# Designing a minibinder for an RNA polymerase alpha C-terminal domain protein

The target is the RNA polymerase alpha subunit C-terminal domain-containing protein from Pedobacter frigiditerrae.

Target sequence: MEDYLIEDIKEFQVRTKNSLIMIGITHISNLACLSPRDLRFIYGIGKKGRKTILEFCLKNGIQLSEKDYYLDV

Starting binder sequence: SENEIRFRLYSNFFKTLKPLVRKRLKKLGLTEKESPDTLATVAGETWKDDFGVDDKDYKEFKEFFKKAVEKVGNSLDKVQQNLFDVFMSQ

The predicted pose of the binder on its target:
């Protein structure tokens, strides 16, 4: 699977792309660095944006991180 | 790397959240010197409204925020620093 640029993902809204790129997620492989809970803390990505990201990851076999450090407090 | 991305994520999150919480407090006629429950409620509702999370998500964050206020006091700067440090110490 090619490691596409986030900016080239047609499924993502422009706001979603920009928000991901701002935190250093520039390629789809970088999505594996985020846990599902991390997505709730990205400014500019709302409920629709999170759903789109999760569906994209499922479709393309990208497994999100299982580390949810902040919730183990 | 994962740590670098999570650092940017939570740095940006708290940098964005703090002024929004302050704006909401001012709009409500409140200050940072409110009870832990009040500050956590305002912060949780700010996160819910401005980041588009649902009620289940906000409840978890609200309790986390309340515990931070109880631990370090009524300073949003100190609370935010405590929460950031906890998130990044893992």
């Amino acid at each position: 699977m090619e490691d596409y640029l986030i900016e080239d993902i047609k499924e993502f809204q422009v706001r979603t792309k920009n928000s991901l790129i701002m935190i250093g997620i520039t390629h789809i492989s970088n999505l594996a660095c985020l846990s599902p809970r991390d997505l709730r803390f990205i400014y500019g990505i709302g409920k629709k944006g999170r759903k789109t990201i999760l569906e994209f990851c499922l479709k393309n076999g990208i497994q999100l991180s299982e580390k949810d450090y902040y919730l183990d407090v | 790397s994962e740590n670098e991305i999570r650092f940017r994520l939570y740095s940006n999150f708290f940098k964005t959240l703090k002024p929004l919480v302050r704006k909401r407090l001012k709009k409500l006629g409140l200050t940072e010197k409110e009870s832990p429950d009040t500050l956590a409620t305002v912060a949780g509702e700010t996160w819910k409204d401005d980041f588009g999370v649902d009620d289940k998500d906000y409840k978890e964050f609200k309790e986390f925020f309340k515990k931070a206020v109880e631990k370090v006091g009524n300073s949003l700067d100190k609370v935010q620093q405590n929460l950031f440090d906890v998130f990044m110490s893992q």

All structures and binding effects here are computed, and only experiments could confirm them.

## 1. Positions 2 and 8

With aspartate in place of Glu2 and glutamate in place of Arg8, would you expect a stronger or weaker binder? Neither; predicted binding is comparable, so the starting design remains the incumbent.

Both sit in the binder's first helix. The shorter Asp2 still touches target Cys33 but loses a hydrogen bond to Ser65. Position 8 rests against target Ile23 with either charge, suggesting that its carbon stem matters more than its tip.

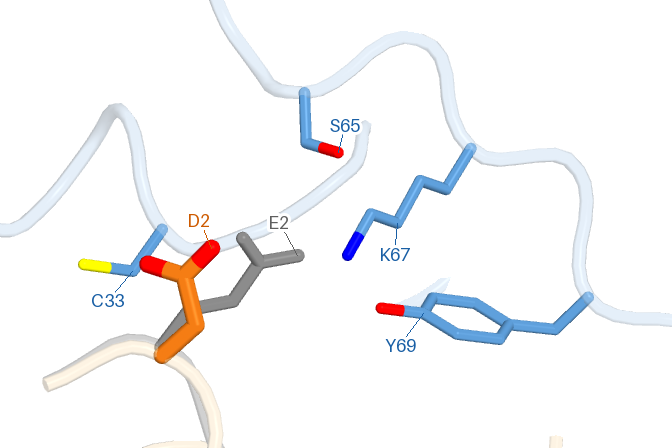
Aspartate in place of Glu2 near target Cys33 and Ser65, with the old side chain gray, the new one orange and target residues blue. The close-ups each come from a single predicted structure, whose polar contacts are dashed; a bond that most other predictions lack is treated as absent in the text.

## 2. Positions 53 and 61

Can you tell me whether isoleucine in place of Val53, with alanine in place of Phe61, improves affinity? No, predicted affinity drops, and the incumbent stays.

Loop position 53 only grazes target Arg40 and Arg50 with either residue. In the third helix, Phe61 lies against target Phe41, a contact that alanine cannot maintain. Losing the ring is the likelier cause, although the mutations are not tested separately.

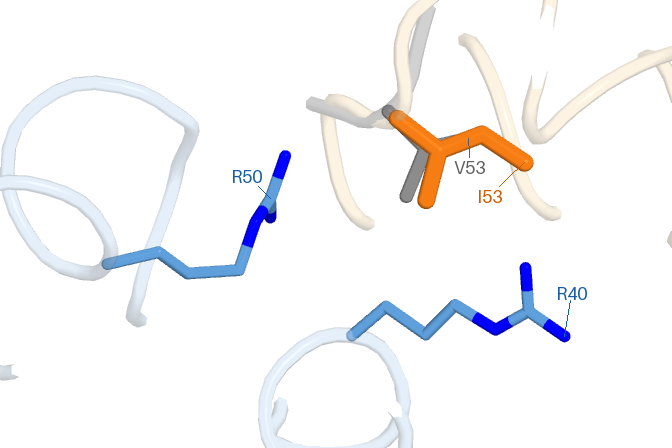
Isoleucine in place of Val53, with target Arg40 and Arg50.

## 3. Positions 6 and 50

Would a mutant with tyrosine in place of Arg6 and glutamate in place of Asp50 bind more weakly than the incumbent, or more strongly? More strongly, the prediction says, and both mutations are carried forward.

Arg6 forms a salt bridge with target Asp38 and touches Tyr69. Tyrosine instead lies against Asp38 and hydrogen-bonds to it and to the backbone of target Cys33. A rigid ring may fit here better than a flexible chain. Position 50, in the second helix, hardly reaches target Tyr43 before or after, but its contribution cannot be excluded.

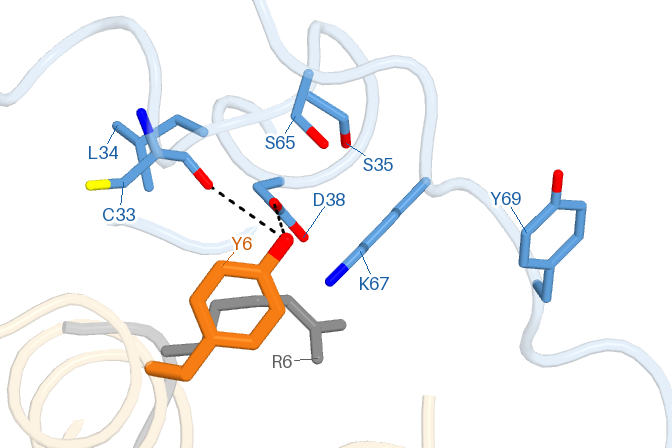
Tyrosine in place of Arg6, with target Cys33, Asp38 and Tyr69.

## 4. Positions 47 and 52

If phenylalanine in place of Trp47 and aspartate in place of Gly52 were the only differences from the incumbent, would binding remain the same? No, it is predicted to increase, and this mutant becomes the incumbent.

Phe47, in the second helix, keeps tryptophan's contacts with target Arg40 and Phe41 but gives up a hydrogen bond to the Arg40 backbone. In the following loop, Asp52 retains glycine's backbone hydrogen bond to target Arg50, adds contacts with Gly46 and Lys47, and hydrogen-bonds to the Lys47 backbone. An acid plausibly suits this basic patch, though either mutation could supply the gain.

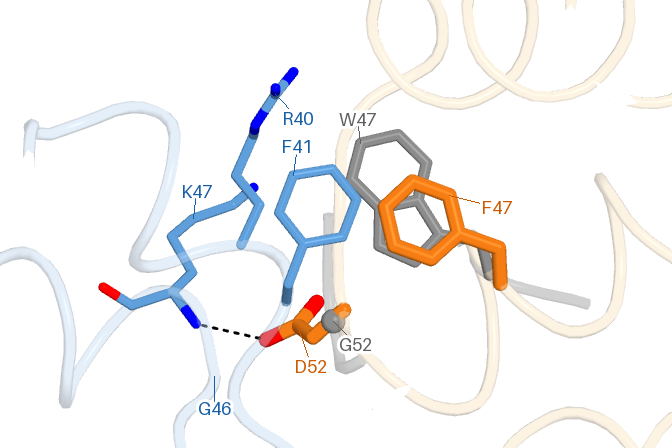
Aspartate in place of Gly52 and phenylalanine in place of Trp47, with target Arg40, Phe41, Gly46 and Lys47.

## 5. Positions 52 and 87

Is the binder worse with glutamate in place of Asp52 and tryptophan in place of Phe87? No, it is predicted to bind about the same, and neither mutation is kept.

Glu52 preserves the charge and the hydrogen bonds to target Lys47 and Arg50, though it packs less against Lys47. In the fourth helix, Trp87 meets target Phe41 just as phenylalanine does. Both substitutes seem to do much the same job as the originals.

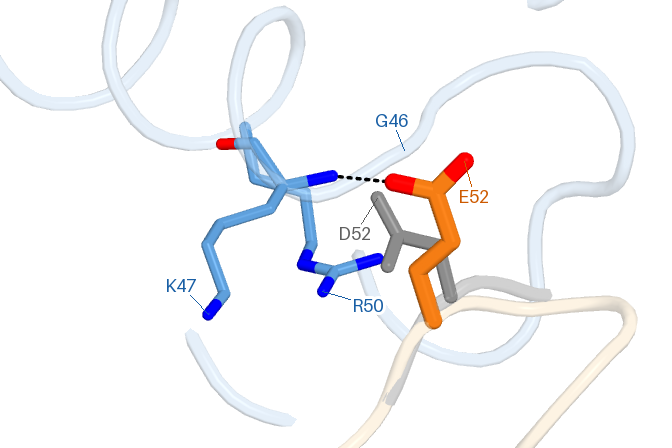
Glutamate in place of Asp52, with target Gly46, Lys47 and Arg50.

## 6. Positions 5 and 52

Given leucine in place of Ile5 and proline in place of Asp52, would you call the result stronger or weaker? Much weaker, by prediction, so the incumbent stands.

Leu5 touches the same target residues as isoleucine: Gly24, Ile25 and Cys33. Pro52 gains contacts with target Arg40 and Arg50 but loses the hydrogen bond to the Lys47 backbone. Proline also removes the negative charge and restricts the loop's shape, which may explain the drop, although a poorer fit of leucine remains possible.

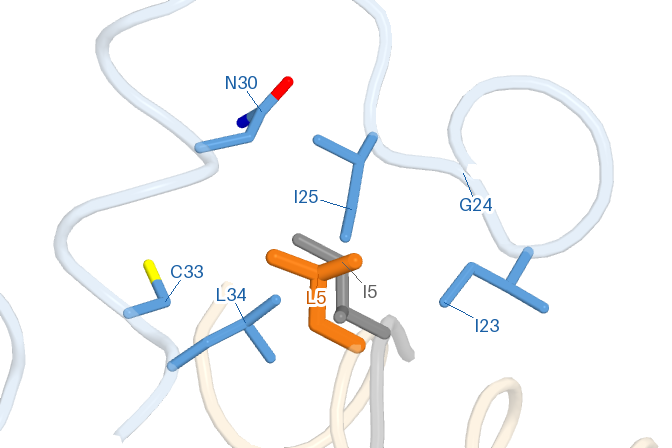
Leucine in place of Ile5, with target Gly24, Ile25 and Cys33.

## 7. Positions 6 and 60

Does affinity improve with phenylalanine in place of Tyr6 and alanine in place of Glu60? No, predicted affinity is steady, and the incumbent is retained.

Without the hydroxyl, Phe6 loses the hydrogen bonds to target Cys33 and Asp38 and only brushes them. Ala60, in the third helix, gives up salt bridges to target Arg37 and Arg40. Surprisingly, these losses cost little. Perhaps water competes well for these polar groups; either way, the bonds to Tyr6 look insufficient to explain the earlier gain.

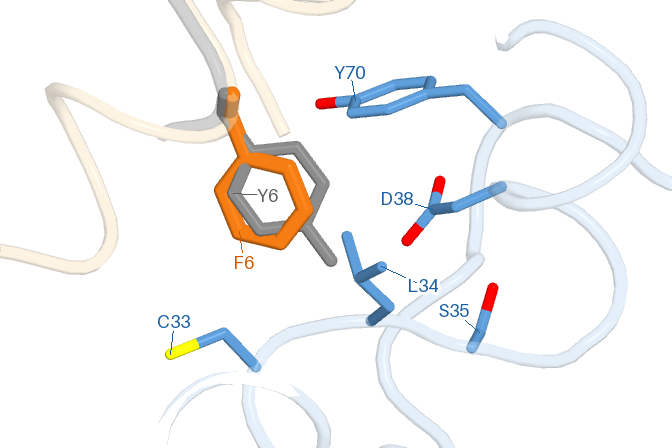
Phenylalanine in place of Tyr6, with target Cys33, Leu34 and Asp38.

## 8. Positions 9 and 12

Would tyrosine in place of Leu9, together with leucine in place of Asn12, bind more weakly or more strongly than the incumbent? Far more weakly, according to the prediction, and both are discarded.

Leu9, in the first helix, nestles among target Ile23, Asp38, Phe41 and Ile42. Tyrosine keeps these neighbours and hydrogen-bonds to Asp38, while binder Tyr6 loses its own bond to that residue. Leu12 settles against target Met22, which asparagine scarcely reaches. The added contacts do not explain the decline; a bulky polar ring may crowd a largely hydrophobic site.

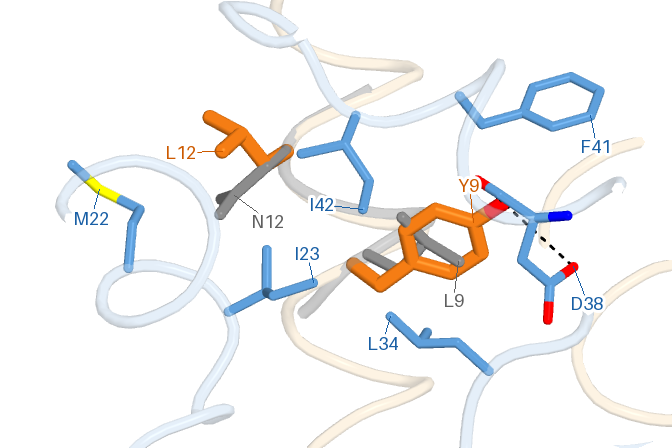
Tyrosine in place of Leu9 and leucine in place of Asn12, with target Met22, Ile23, Asp38, Phe41 and Ile42.

## 9. Positions 16 and 90

With tryptophan in place of Thr16 and lysine in place of Gln90, would binding remain the same? Yes, it is expected to stay about level, so the incumbent is unchanged.

Trp16, in the first helix, touches target Tyr43 as threonine does. At the binder's C-terminus, Gln90 skims target Tyr69 and Tyr70, whereas lysine contacts Asp68 and Tyr69 and forms a salt bridge with Asp38. A mobile chain end may gain little from being pinned down.

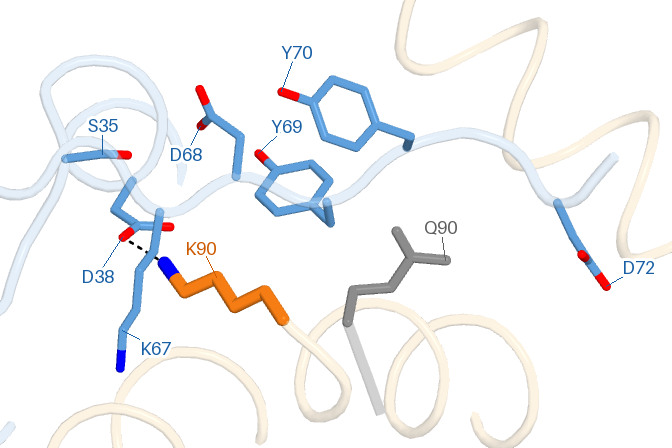
Lysine in place of Gln90, with target Asp38, Asp68 and Tyr69.

## 10. Positions 64 and 87

Does isoleucine in place of Phe64, with tyrosine in place of Phe87, make a worse binder? No, modelled binding is about the same, and neither is adopted.

Ile64, in the third helix, preserves the contacts with Leu71 and Val73 in the target's tail, suggesting that a nonpolar side chain suffices without a ring. Tyr87 stays against target Phe41 and also reaches Leu71, with no evident benefit.

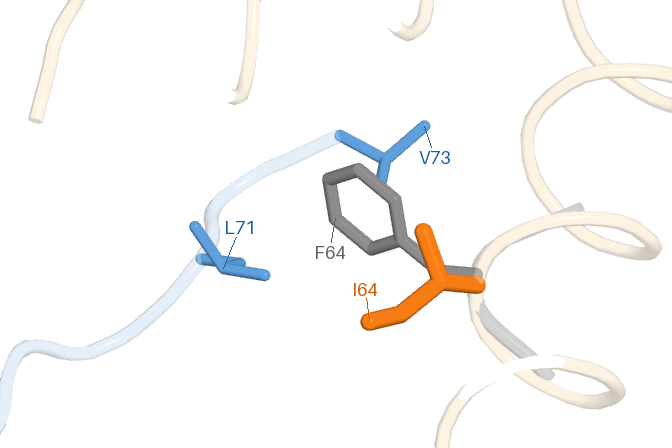
Isoleucine in place of Phe64, with target Leu71 and Val73.

## 11. Positions 9 and 87

With lysine in place of Leu9 and asparagine in place of Phe87, would you expect a stronger or weaker binder? A far weaker one is predicted, and the incumbent stays.

The mutant cannot be placed reliably on the target, so its contacts are unknown. Both original residues touch target Phe41, and Leu9 also meets Ile23 and Ile42. Burying a charge among those side chains would be costly, making lysine a reasonable suspect, though Asn87 may contribute.

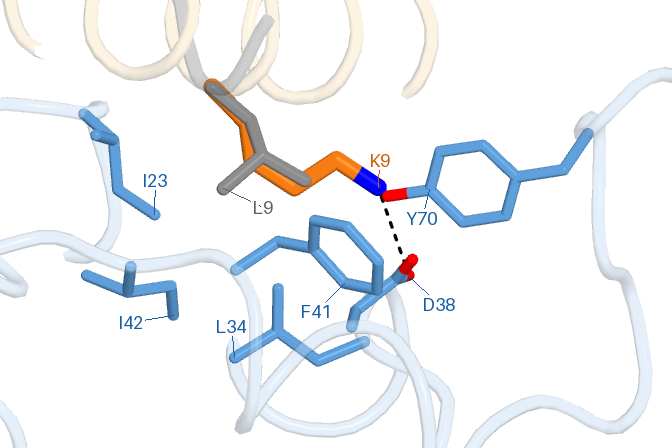
Lysine in place of Leu9, with target Ile23, Asp38, Phe41 and Ile42.

## 12. Positions 51 and 87

Can you say whether leucine in place of Phe51, with tryptophan in place of Phe87, improves affinity? No, computed affinity falls, and the mutant is set aside.

Phe51, ending the second helix, lies against target Phe41, Ile42 and Tyr43, and its backbone hydrogen-bonds to Arg50. Leucine keeps all this and adds Arg40, while Trp87 extends to target Tyr69 and Leu71. Elsewhere, binder Tyr6 loses its hydrogen bonds and Asp52 leaves target Gly46. Since Trp87 is tolerated in mutant 5, suspicion falls on Leu51.

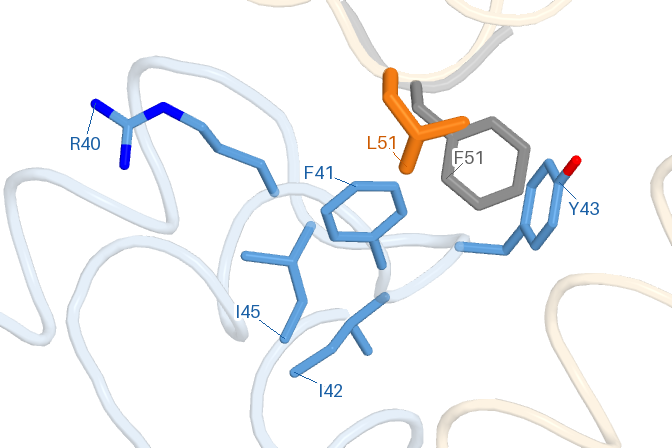
Leucine in place of Phe51, with target Arg40, Phe41, Ile42 and Tyr43.

## 13. Positions 50 and 61

Would a mutant with asparagine in place of Glu50 and valine in place of Phe61 bind more weakly or more strongly? More weakly, the prediction suggests, so the incumbent holds.

Position 50 remains marginal to target Tyr43. Val61 touches target Phe41, which Phe61 no longer does steadily in the incumbent, while binder Phe87 loses its contact there. The contacts offer no clear explanation. Both mutants that shrink Phe61 fare worse, so its ring may support the binder's own core.

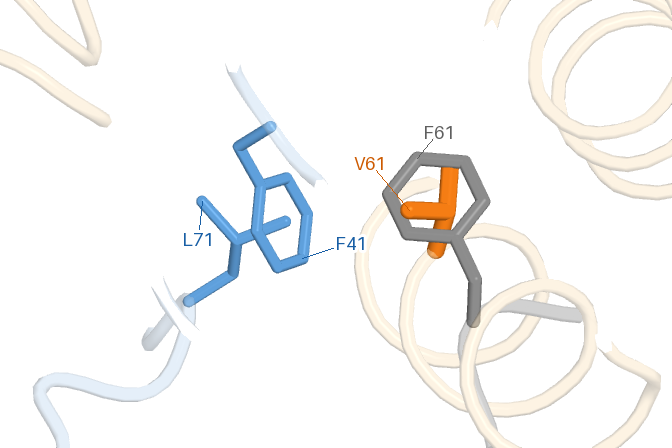
Valine in place of Phe61, with target Phe41 and Leu71.

## 14. Positions 51 and 87

If leucine in place of Phe51 came with tyrosine in place of Phe87, would binding match the incumbent's? No, it is predicted to decrease, and neither is kept.

Leu51 again contacts target Arg40 through Tyr43, and binder Asp52 again loses target Gly46. Tyr87 touches target Phe41 and Leu71, as in mutant 10, where it is tolerated. Leucine is the common factor in two declines, perhaps because it covers this aromatic patch less well than a flat ring.

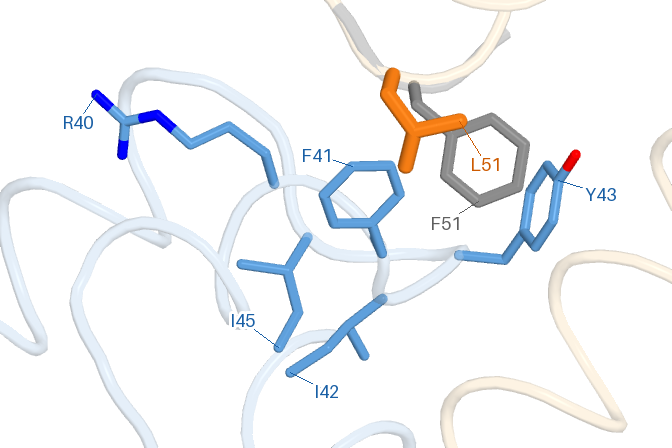
Leucine in place of Phe51, shown with target Arg40 through Tyr43.

## 15. Positions 51 and 87

Is the binder worse with tyrosine in place of Phe51 and alanine in place of Phe87? No, predicted binding is about equal, and the incumbent remains.

Tyr51 preserves the contacts with target Phe41, Ile42 and Tyr43 and the backbone bond to Arg50. Ala87 loses target Phe41 and only grazes Tyr69. A ring thus appears important at binder position 51 but dispensable at 87.

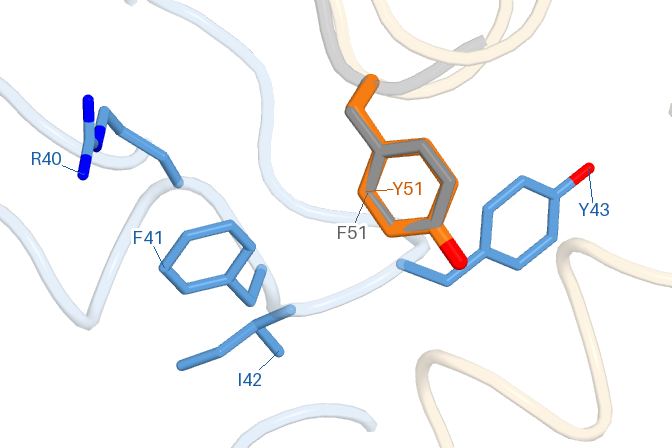
Tyrosine in place of Phe51, with target Phe41, Ile42 and Tyr43.

## 16. Positions 10 and 82

With phenylalanine in place of Tyr10 and leucine in place of Asn82, would you call the result stronger or weaker? Stronger, by prediction, and both mutations are kept.

Tyr10, in the first helix, has only slight contact with target Asp38 and Phe41 in the incumbent, whereas phenylalanine rests against Phe41. In the fourth helix, Asn82 has no lasting target contact, but leucine reaches Val73. Both changes plausibly bury more nonpolar surface, and their shares cannot be separated.

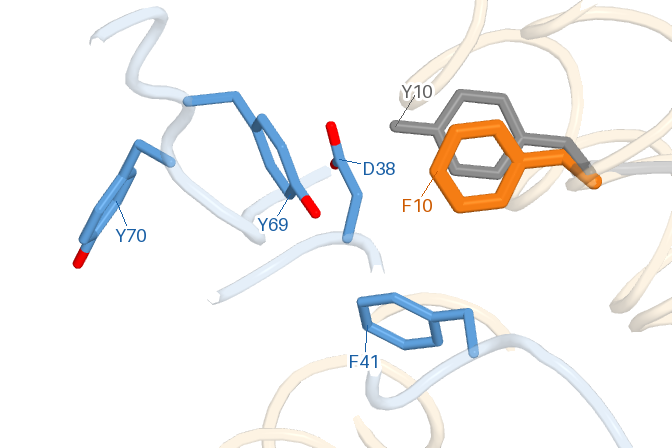
Phenylalanine in place of Tyr10, with target Asp38 and Phe41.

## What this target wants from a binder

The best design is mutant 16, carrying Tyr6, Phe10, Phe47, Glu50, Asp52 and Leu82. It is predicted to bind far better than the starting design, with a confidently modelled interface.

Final binder sequence: SENEIYFRLFSNFFKTLKPLVRKRLKKLGLTEKESPDTLATVAGETFKDEFDVDDKDYKEFKEFFKKAVEKVGNSLDKVQQLLFDVFMSQ

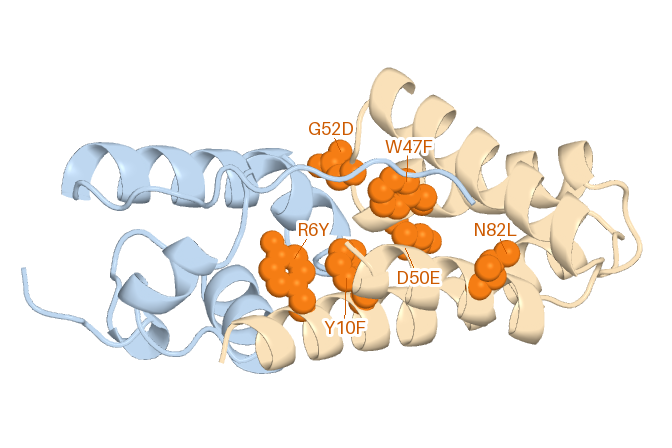
The final complex, with the target pale blue, the binder pale orange and side chains that differ from the start as orange spheres.

The predictions favor a hydrophobic centre around target Phe41, formed by binder Leu9, Phe10, Phe13, Phe47 and Phe51. They favor leucine at position 9, an aromatic ring at 51 and an acid at 52, beside target Lys47 and Arg50. On the flanks, binder Ile5 covers target Ile25 and Cys33, position 6 accepts tyrosine or phenylalanine, and nonpolar residues at 64, 82 and 86 meet target Val73. Position 87 is permissive, and salt bridges from 60 or 90 appear optional.

Although these lessons rest on paired mutations, the predictions favor avoiding tyrosine or lysine at binder position 9, leucine at 51, proline at 52 and small replacements for Phe61.